The target was the flagellar biosynthesis protein FlhA from Gammaproteobacteria, possibly a single domain of it.

Target sequence: MPVITLIPELEQILHQTMQASGGESAGIEPGLAERLQTSLSQATQEQELKGEPAVLLTSGVLRSTLAKFVKNTIPSLRVLSYQEIPDEKQIRIVQAVGN

Starting binder sequence: HLSEKERTLLKLEAIIQYIRMARRVVRKFREELKGLSLEEKLAFVIKKVAEEINKDPEMDRRFREHGLYEDAPNRAAYEIKYMLENQ

Co-folded model of the target and the binder:
């Protein structure tokens, strides 16, 4: 299964943001939110051009917040946590977002 | 001759494998984890995953070459704590 991930530094920033804001995506700094939106949209389009699914694999803490974050703007991007992937499923990282 | 981007992706793949191994450890040792504090559970899981990696020569070499024996537990700690809190 091809997956898009966040680079660890971005994931850590988002973890800290969620702790401070009680899990609200509105707590994400607007410049970061714009870059994240743009990067995820571009990664999603790249998967669609290949004819492959667009899946963002993320931590359990971030899963629902990120799903809400992309729901209306990148509706074709599925968001899954590590816990939602069966042990037997093969994973291939196609892109890490967050530069 | 790997690019910085390619090295980053290889490390991320290894960290994901680490997280998946940690999930298997949490499931396998559920009874041994009972009664431990969160920090004791985390230490137990990290130790067991390191033992599993050490038994696999290819993974052991990769983890040594990329400094992952220290780095992967640190990067995976948030997800492992999540797993332990949601047993």
């Amino acid at each position: 299964m091809p997956v898009i991930t966040l680079i660890p530094e971005l994931e850590q920033i988002l973890h800290q943001t969620m702790q401070a804001s009680g899990g609200e995506s509105a707590g994400i700094e607007p410049g970061l939110a714009e870059r994240l939106q743009t990067s995820l949209s571009q990664a999603t389009q790249e998967q669609e051009l290949k004819g492959e699914p667009a899946v963002l694999l993320t931590s359990g803490v971030l899963r629902s917040t990120l799903a809400k974050f992309v729901k209306n703007t990148i509706p074709s991007l599925r968001v899954l946590s590590y816990q939602e992937i069966p042990d037997e499923k093969q994973i291939r990282i196609v892109q890490a977002v967050g530069n | 001759h790997l690019s910085e981007k390619e090295r980053t992706l290889l490390k991320l793949e290894a960290i994901i494998q680490y997280i998946r191994m940690a999930r298997r450890v949490v499931r396998k040792f559920r009874e041994e984890l009972k009664g431990l504090s969160l920090e004791e559970k985390l230490a137990f899981v990290i130790k067991k995953v390191a033992e599993e990696i050490n038994k696999d020569p290819e993974m052991d070499r990769r983890f040594r070459e990329h400094g992952l024996y220290e780095d992967a537990p640190n990067r995976a700690a948030y997800e492992i704590k999540y797993m332990l809190e949601n047993q």

All structures and binding changes described here were computed predictions, not measurements.

## Step 1: positions 19 and 78

Introduced together into the starting binder, I to E at position 19 and Y to F at position 78 were predicted to impair binding severely. I19 had rested against target Y82, while Y78 had touched target H15 and V61 and hydrogen-bonded to Q19. The variant could not be placed reliably on the target, so its contacts were unknown. A charge beside an aromatic ring or the missing hydroxyl could have been responsible.

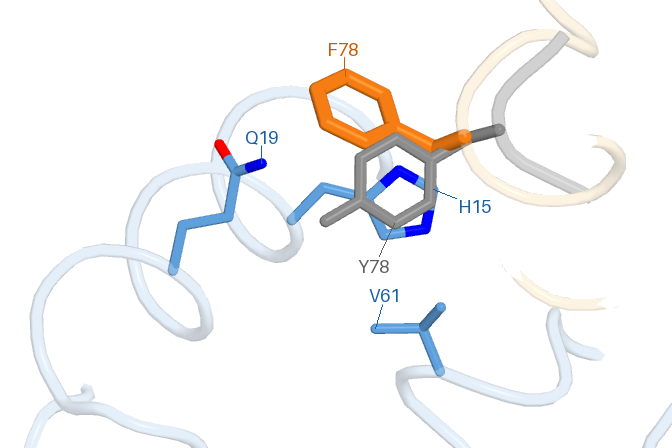
Y to F at position 78 near target H15, Q19 and V61, with the old side chain gray, the new one orange and target residues blue. These views use one predicted model apiece and draw its polar contacts as dashes; the text counts only contacts that most of the models share.

## Step 2: positions 9 and 79

With L to F at position 9 and E to D at position 79, the variant was predicted to bind worse than the working design, still the starting sequence. F9 extended its contact from target Q95 to I93 and V94. The shorter D79 kept the hydrogen bond to the target's G60 backbone but lost that to Q83 and lay near the like-charged E11, which may have outweighed the added packing.

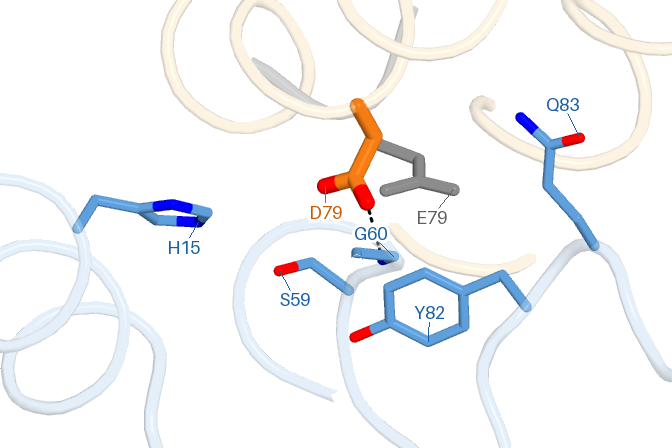
E to D at position 79, with target S59, G60, Y82 and Q83.

## Step 3: position 16

The binder with I to V at position 16 was a stronger predicted hit and became the working design. Valine retained target Y82 and I93 and also reached L57 and I91, although binder M83 lost touch with target Q83. The smaller side chain may have let the first helix settle more closely into this hydrophobic patch.

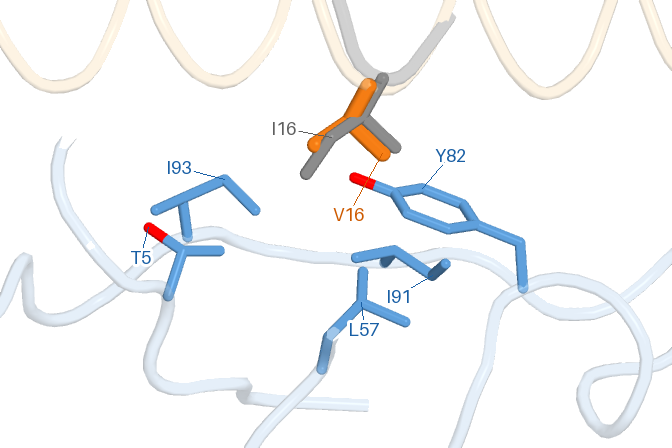
I to V at position 16, with target L57, Y82, I91 and I93.

## Step 4: positions 20, 75 and 78

After R to F at position 20, R to Y at position 75 and Y to P at position 78, the binder was predicted to bind more tightly, and all three were carried forward. F20 exchanged hydrogen bonds to the target backbone at P86, D87 and K89 for nonpolar contact with Y82 and I85, keeping I91. Y75 gave up a salt bridge to target E9 and lay against P8 and Q12, while P78 kept target H15 but lost the bond to Q19.

Binder L12 also gained target I7 and A96, and binder I15 reached P8, though a few other contacts along the first helix lapsed. Hydrophobic burial seemed to compensate for the lost polar bonds, but no single substitution could be credited.

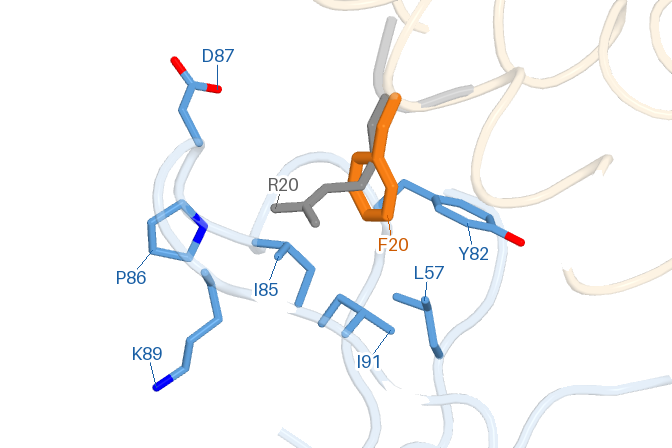
R to F at position 20, with target Y82, I85, P86, D87, K89 and I91.

## Step 5: positions 12, 79 and 83

In the variant with L to M at position 12, E to Y at position 79 and M to N at position 83, the modelled interaction was weakened. M12 traded target A96 for T5, and N83 only grazed target Q83. Y79 formed a hydrogen bond to target E11 but gave up those to G60 and Q83, a plausible contributor to the decline.

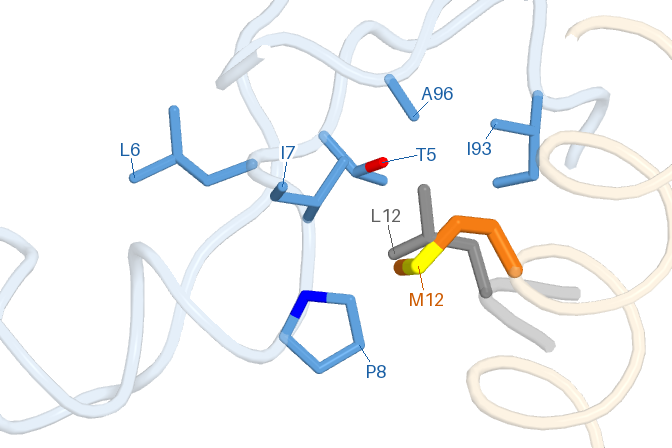
L to M at position 12, with target T5, I7, P8 and A96.

## Step 6: position 27

With R to Q at position 27, affinity was expected to stay about level, and the working design was kept. The salt bridge to target D87 dwindled to a marginal contact. It apparently added little, perhaps because binder R23 already paired with the same aspartate.

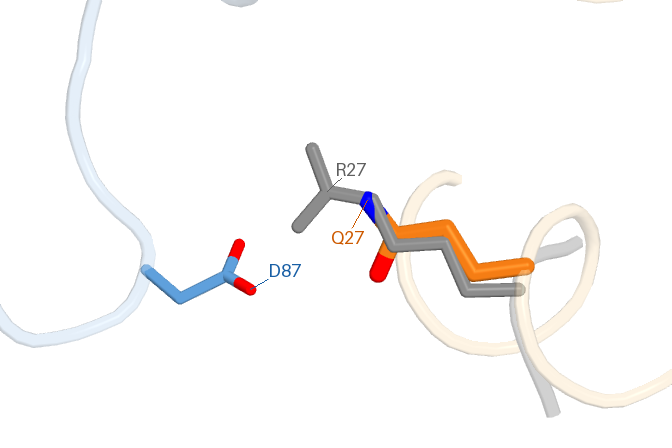
R to Q at position 27, with target D87.

## Step 7: position 27

Introducing R to S at position 27 had no clear effect on predicted binding and was not retained. Serine made no lasting contact with the target, which reinforced the inference that this bridge to D87 was dispensable.

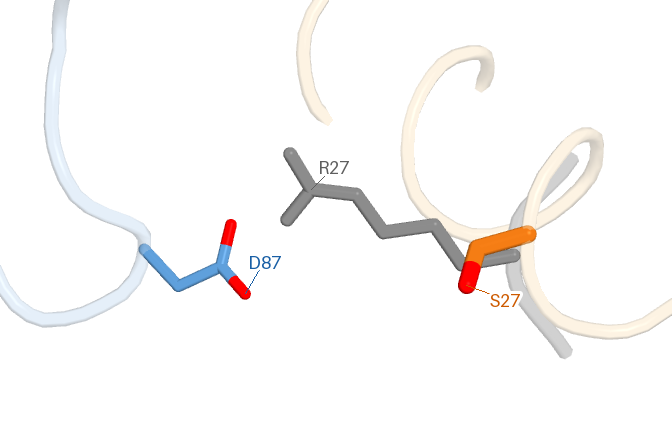
R to S at position 27, with target D87.

## Step 8: positions 20 and 74

Given F to W at position 20 and N to I at position 74, the variant was predicted to bind worse than the working design. W20 met the same target residues as phenylalanine, Y82, I85 and I91, and position 74 still only brushed Q12. Binder E79 lost its hydrogen bond to target Q83, which binder Y82 now touched. The larger ring may have shifted the fit, but the contacts did not establish a cause.

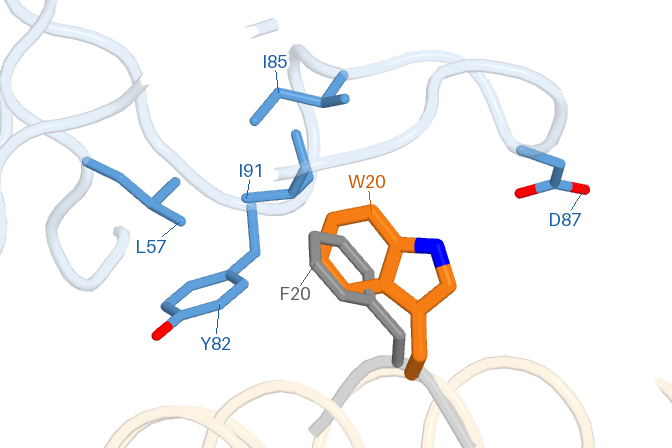
F to W at position 20, with target Y82, I85 and I91.

## Step 9: positions 23, 75 and 79

The binder with R to H at position 23, Y to H at position 75 and E to S at position 79 was a far weaker predicted hit. R23 had hydrogen-bonded to the target backbone at Y82 and I85 and paired with D87, whereas H23 merely touched Q83. S79 lost the bonds to target G60 and Q83, and H75 kept only P8. Removing polar anchors from both contacting helices at once likely explained the size of the loss.

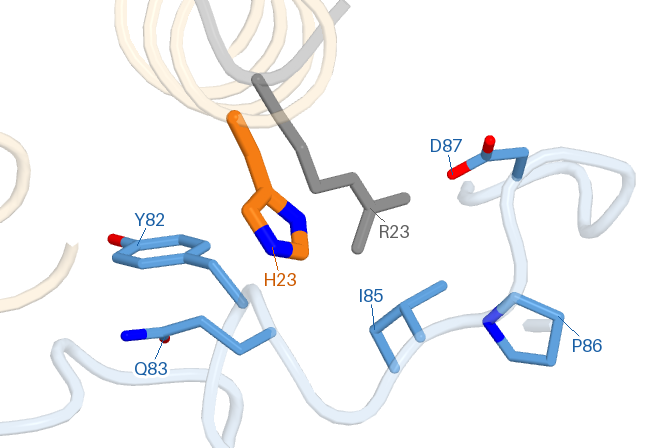
R to H at position 23, with target Y82, Q83, I85 and D87.

## Step 10: position 75

After Y to L at position 75, the binder was expected to bind as before, and the working design stood. Leucine kept target P8 but not Q12. Binder L12 and I15 also lost some contacts while binder L9 regained target Q95. The aromatic ring thus appeared unnecessary.

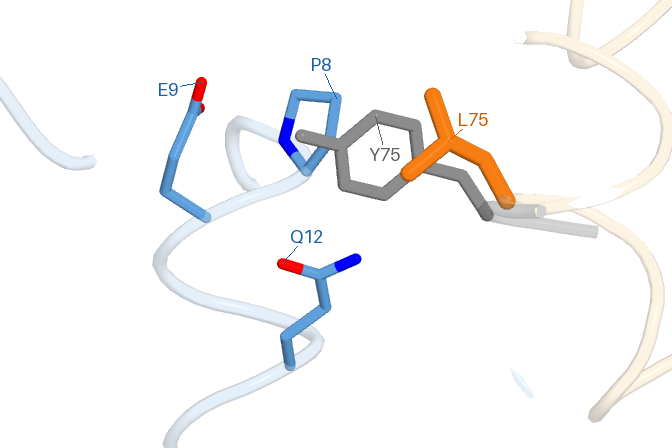
Y to L at position 75, with target P8, E9 and Q12.

## Step 11: positions 13 and 75

In the variant with E to I at position 13 and Y to S at position 75, the computed interaction was preserved, and neither was adopted. I13 lay against target I93 as glutamate had, while S75 had no persistent contact. Unless the two effects cancelled, both positions were permissive.

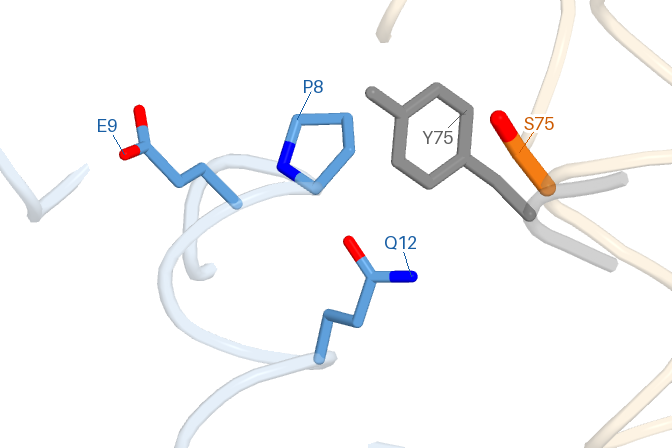
Y to S at position 75, with target P8, E9 and Q12.

## Step 12: positions 16, 75 and 78

With V to F at position 16, Y to L at position 75 and P to H at position 78, affinity was expected to decrease. F16 added target T5, L57 and I91 to Y82 and I93, H78 kept H15, and L75 again held only P8. Since L75 had been neutral alone, suspicion fell on the other two. Crowding by F16 would agree with the earlier preference for valine, although H78 could not be excluded.

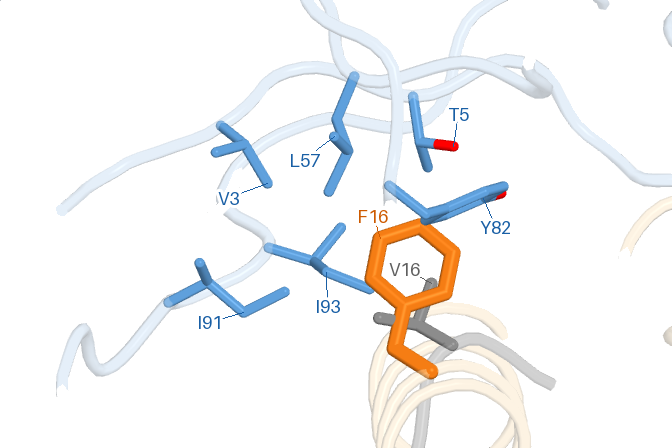
V to F at position 16, with target T5, L57, Y82, I91 and I93.

## Step 13: positions 12 and 79

Introduced together, L to F at position 12 and E to Y at position 79 were predicted to impair binding greatly. F12 met the same target residues as leucine, I7, P8 and A96, while Y79 again exchanged the bonds to G60 and Q83 for one to E11. The loss exceeded that of step 5, which also included Y79, so a rigid ring may have fitted poorly at position 12.

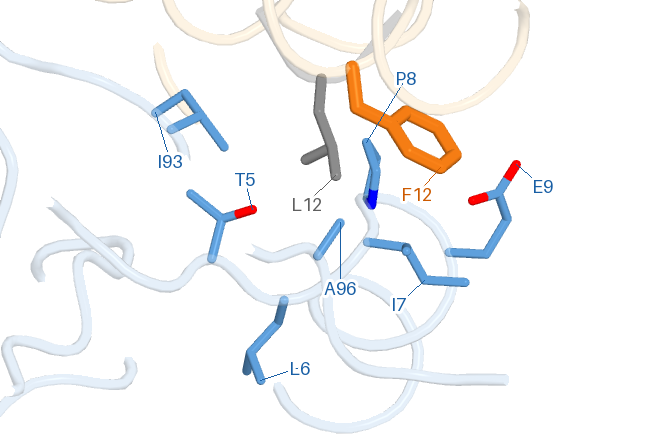
L to F at position 12, with target I7, P8 and A96.

## Step 14: positions 20 and 82

With F to K at position 20 and Y to Q at position 82, the variant was predicted to bind far worse than the working design. K20 left target Y82, I85 and I91 to hydrogen-bond with the backbone of D87 and K89. Binder Q82 still touched target G60 but met V61 through a backbone hydrogen bond instead of ring packing. Binder L12 lost target I7 and A96 as well. The new polar bonds apparently could not replace the buried aromatic surface.

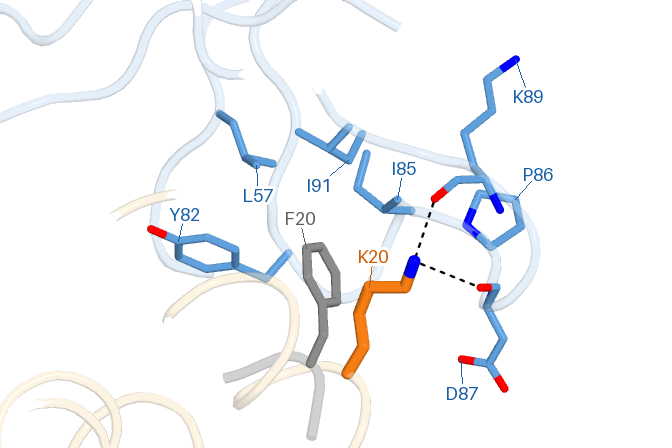
F to K at position 20, with target Y82, I85, D87, K89 and I91.

## Step 15: positions 11 and 14

The binder with K to L at position 11 and A to L at position 14 was a stronger predicted hit and became the working design. K11 had touched target P8 and formed a salt bridge with E9, yet neither leucine made steady contact with the target. Binder L9 gained target V94 and Q95, while binder I15 lost P8. The benefit may have been indirect, through the stability or seating of the first helix, as the contacts did not explain it.

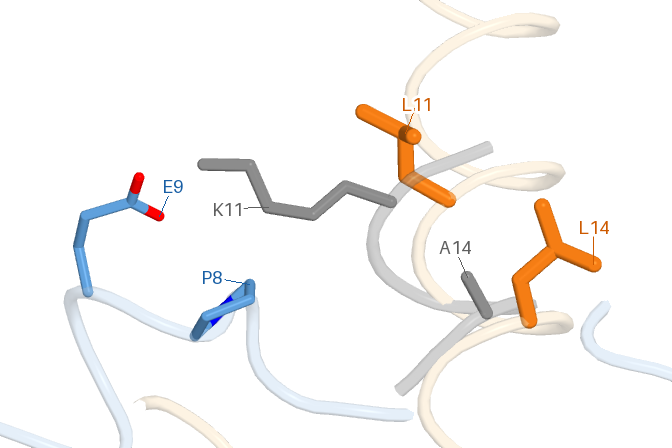
K to L at position 11 and A to L at position 14, with target P8 and E9.

## Step 16: positions 19, 23 and 79

After I to M at position 19, R to L at position 23 and E to Y at position 79, the binder was predicted to bind more loosely. M19 stayed against target Y82. L23 touched target Y82 and Q83, and Y79 lay against H15, S59 and V61, but both had lost all their polar bonds. New hydrogen bonds from binder R27 to target Q83 and binder Y75 to target E11 seemingly fell short of compensating.

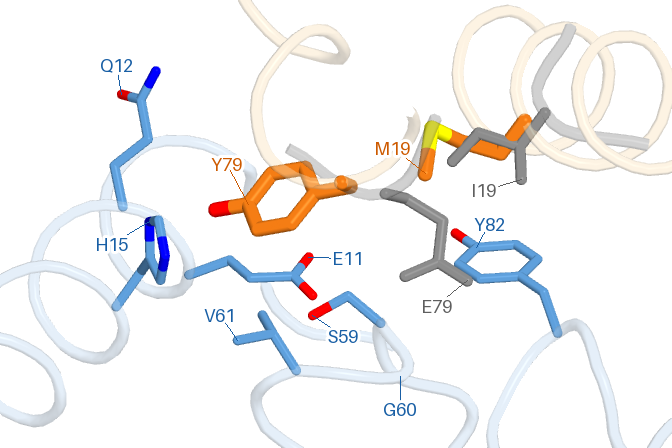
E to Y at position 79 and I to M at position 19, with target H15, S59, G60, V61 and Y82.

## Step 17: positions 43 and 58

In the variant with A to D at position 43 and E to K at position 58, the modelled interaction was maintained, and neither was kept. These positions, on the second and third helices, made no stable contact with the target before or after, which probably explained their tolerance of altered charge.

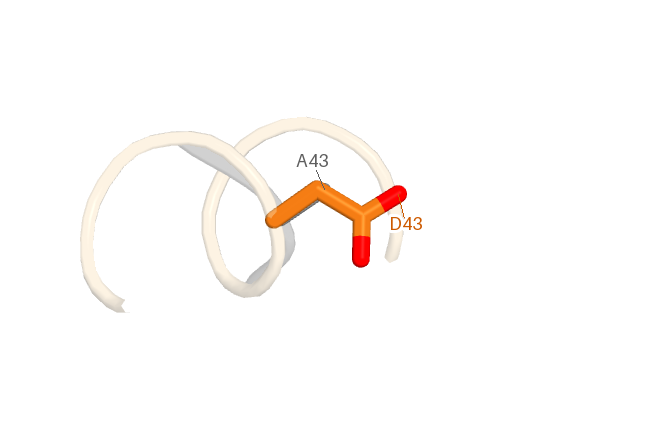
A to D at position 43, with no target residue close enough to be drawn.

## Step 18: position 27

With R to K at position 27, affinity was expected to remain much the same, and the working design was unchanged. Lysine preserved the salt bridge to target D87, at a position that had seemed equally indifferent to losing it.

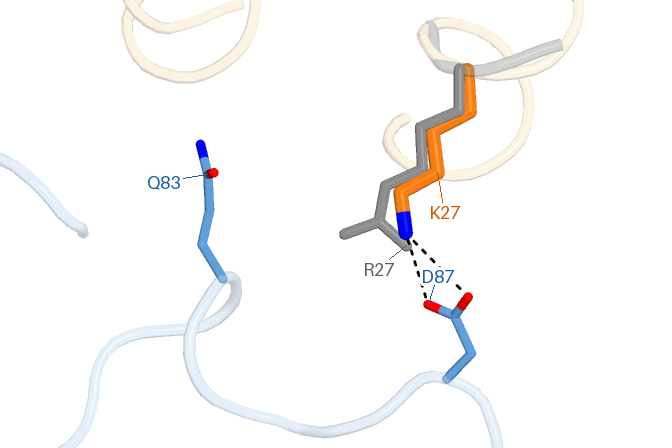
R to K at position 27, with target Q83 and D87.

## The resulting design and the target's preferences

The best design was that of step 15, carrying L11, L14, V16, F20, Y75 and P78. It was predicted to bind far better than the starting sequence, with a confidently modelled interface.

Final binder sequence: HLSEKERTLLLLELIVQYIFMARRVVRKFREELKGLSLEEKLAFVIKKVAEEINKDPEMDRRFREHGLYEDAPNYAAPEIKYMLENQ

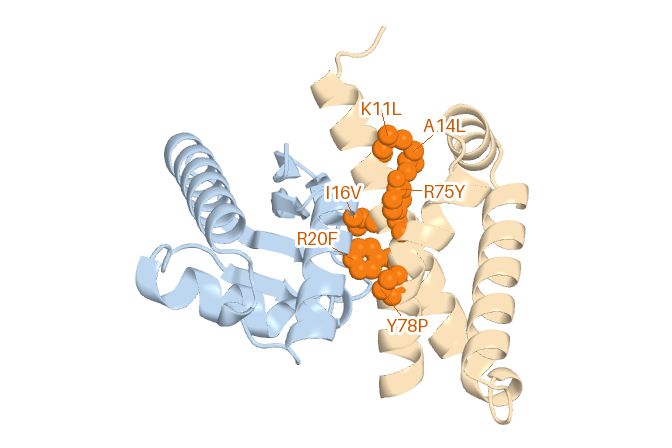
The final complex, with the target pale blue, the binder pale orange and side chains differing from the start as orange spheres.

The predictions favored a closely fitted hydrophobic face on the binder's first helix. It comprised L12 against target P8, I93 and A96, a small V16 against Y82 and I93, I19 against Y82, and F20 against Y82, I85 and I91. On the fourth helix, binder Y82 covered target G60 and V61. Of these, only position 16 was tested alone, so the other preferences remained inferences from combined substitutions.

Two long polar side chains appeared to complete the interface. Binder R23 engaged the target backbone at Y82 and I85 together with D87, and binder E79 bonded to the G60 backbone and Q83. Every variant replacing either was predicted to bind worse, though always with other changes present. Binder positions 27 and 75, and probably 13, 43 and 58, offered latitude, and the leucines at 11 and 14 helped as a pair without steady target contact.

The predictions argued against bulkier side chains at binder positions 12, 16 and 20, charged or polar replacements at 19, 20 and 82, and any sacrifice of the bonds made by R23 and E79.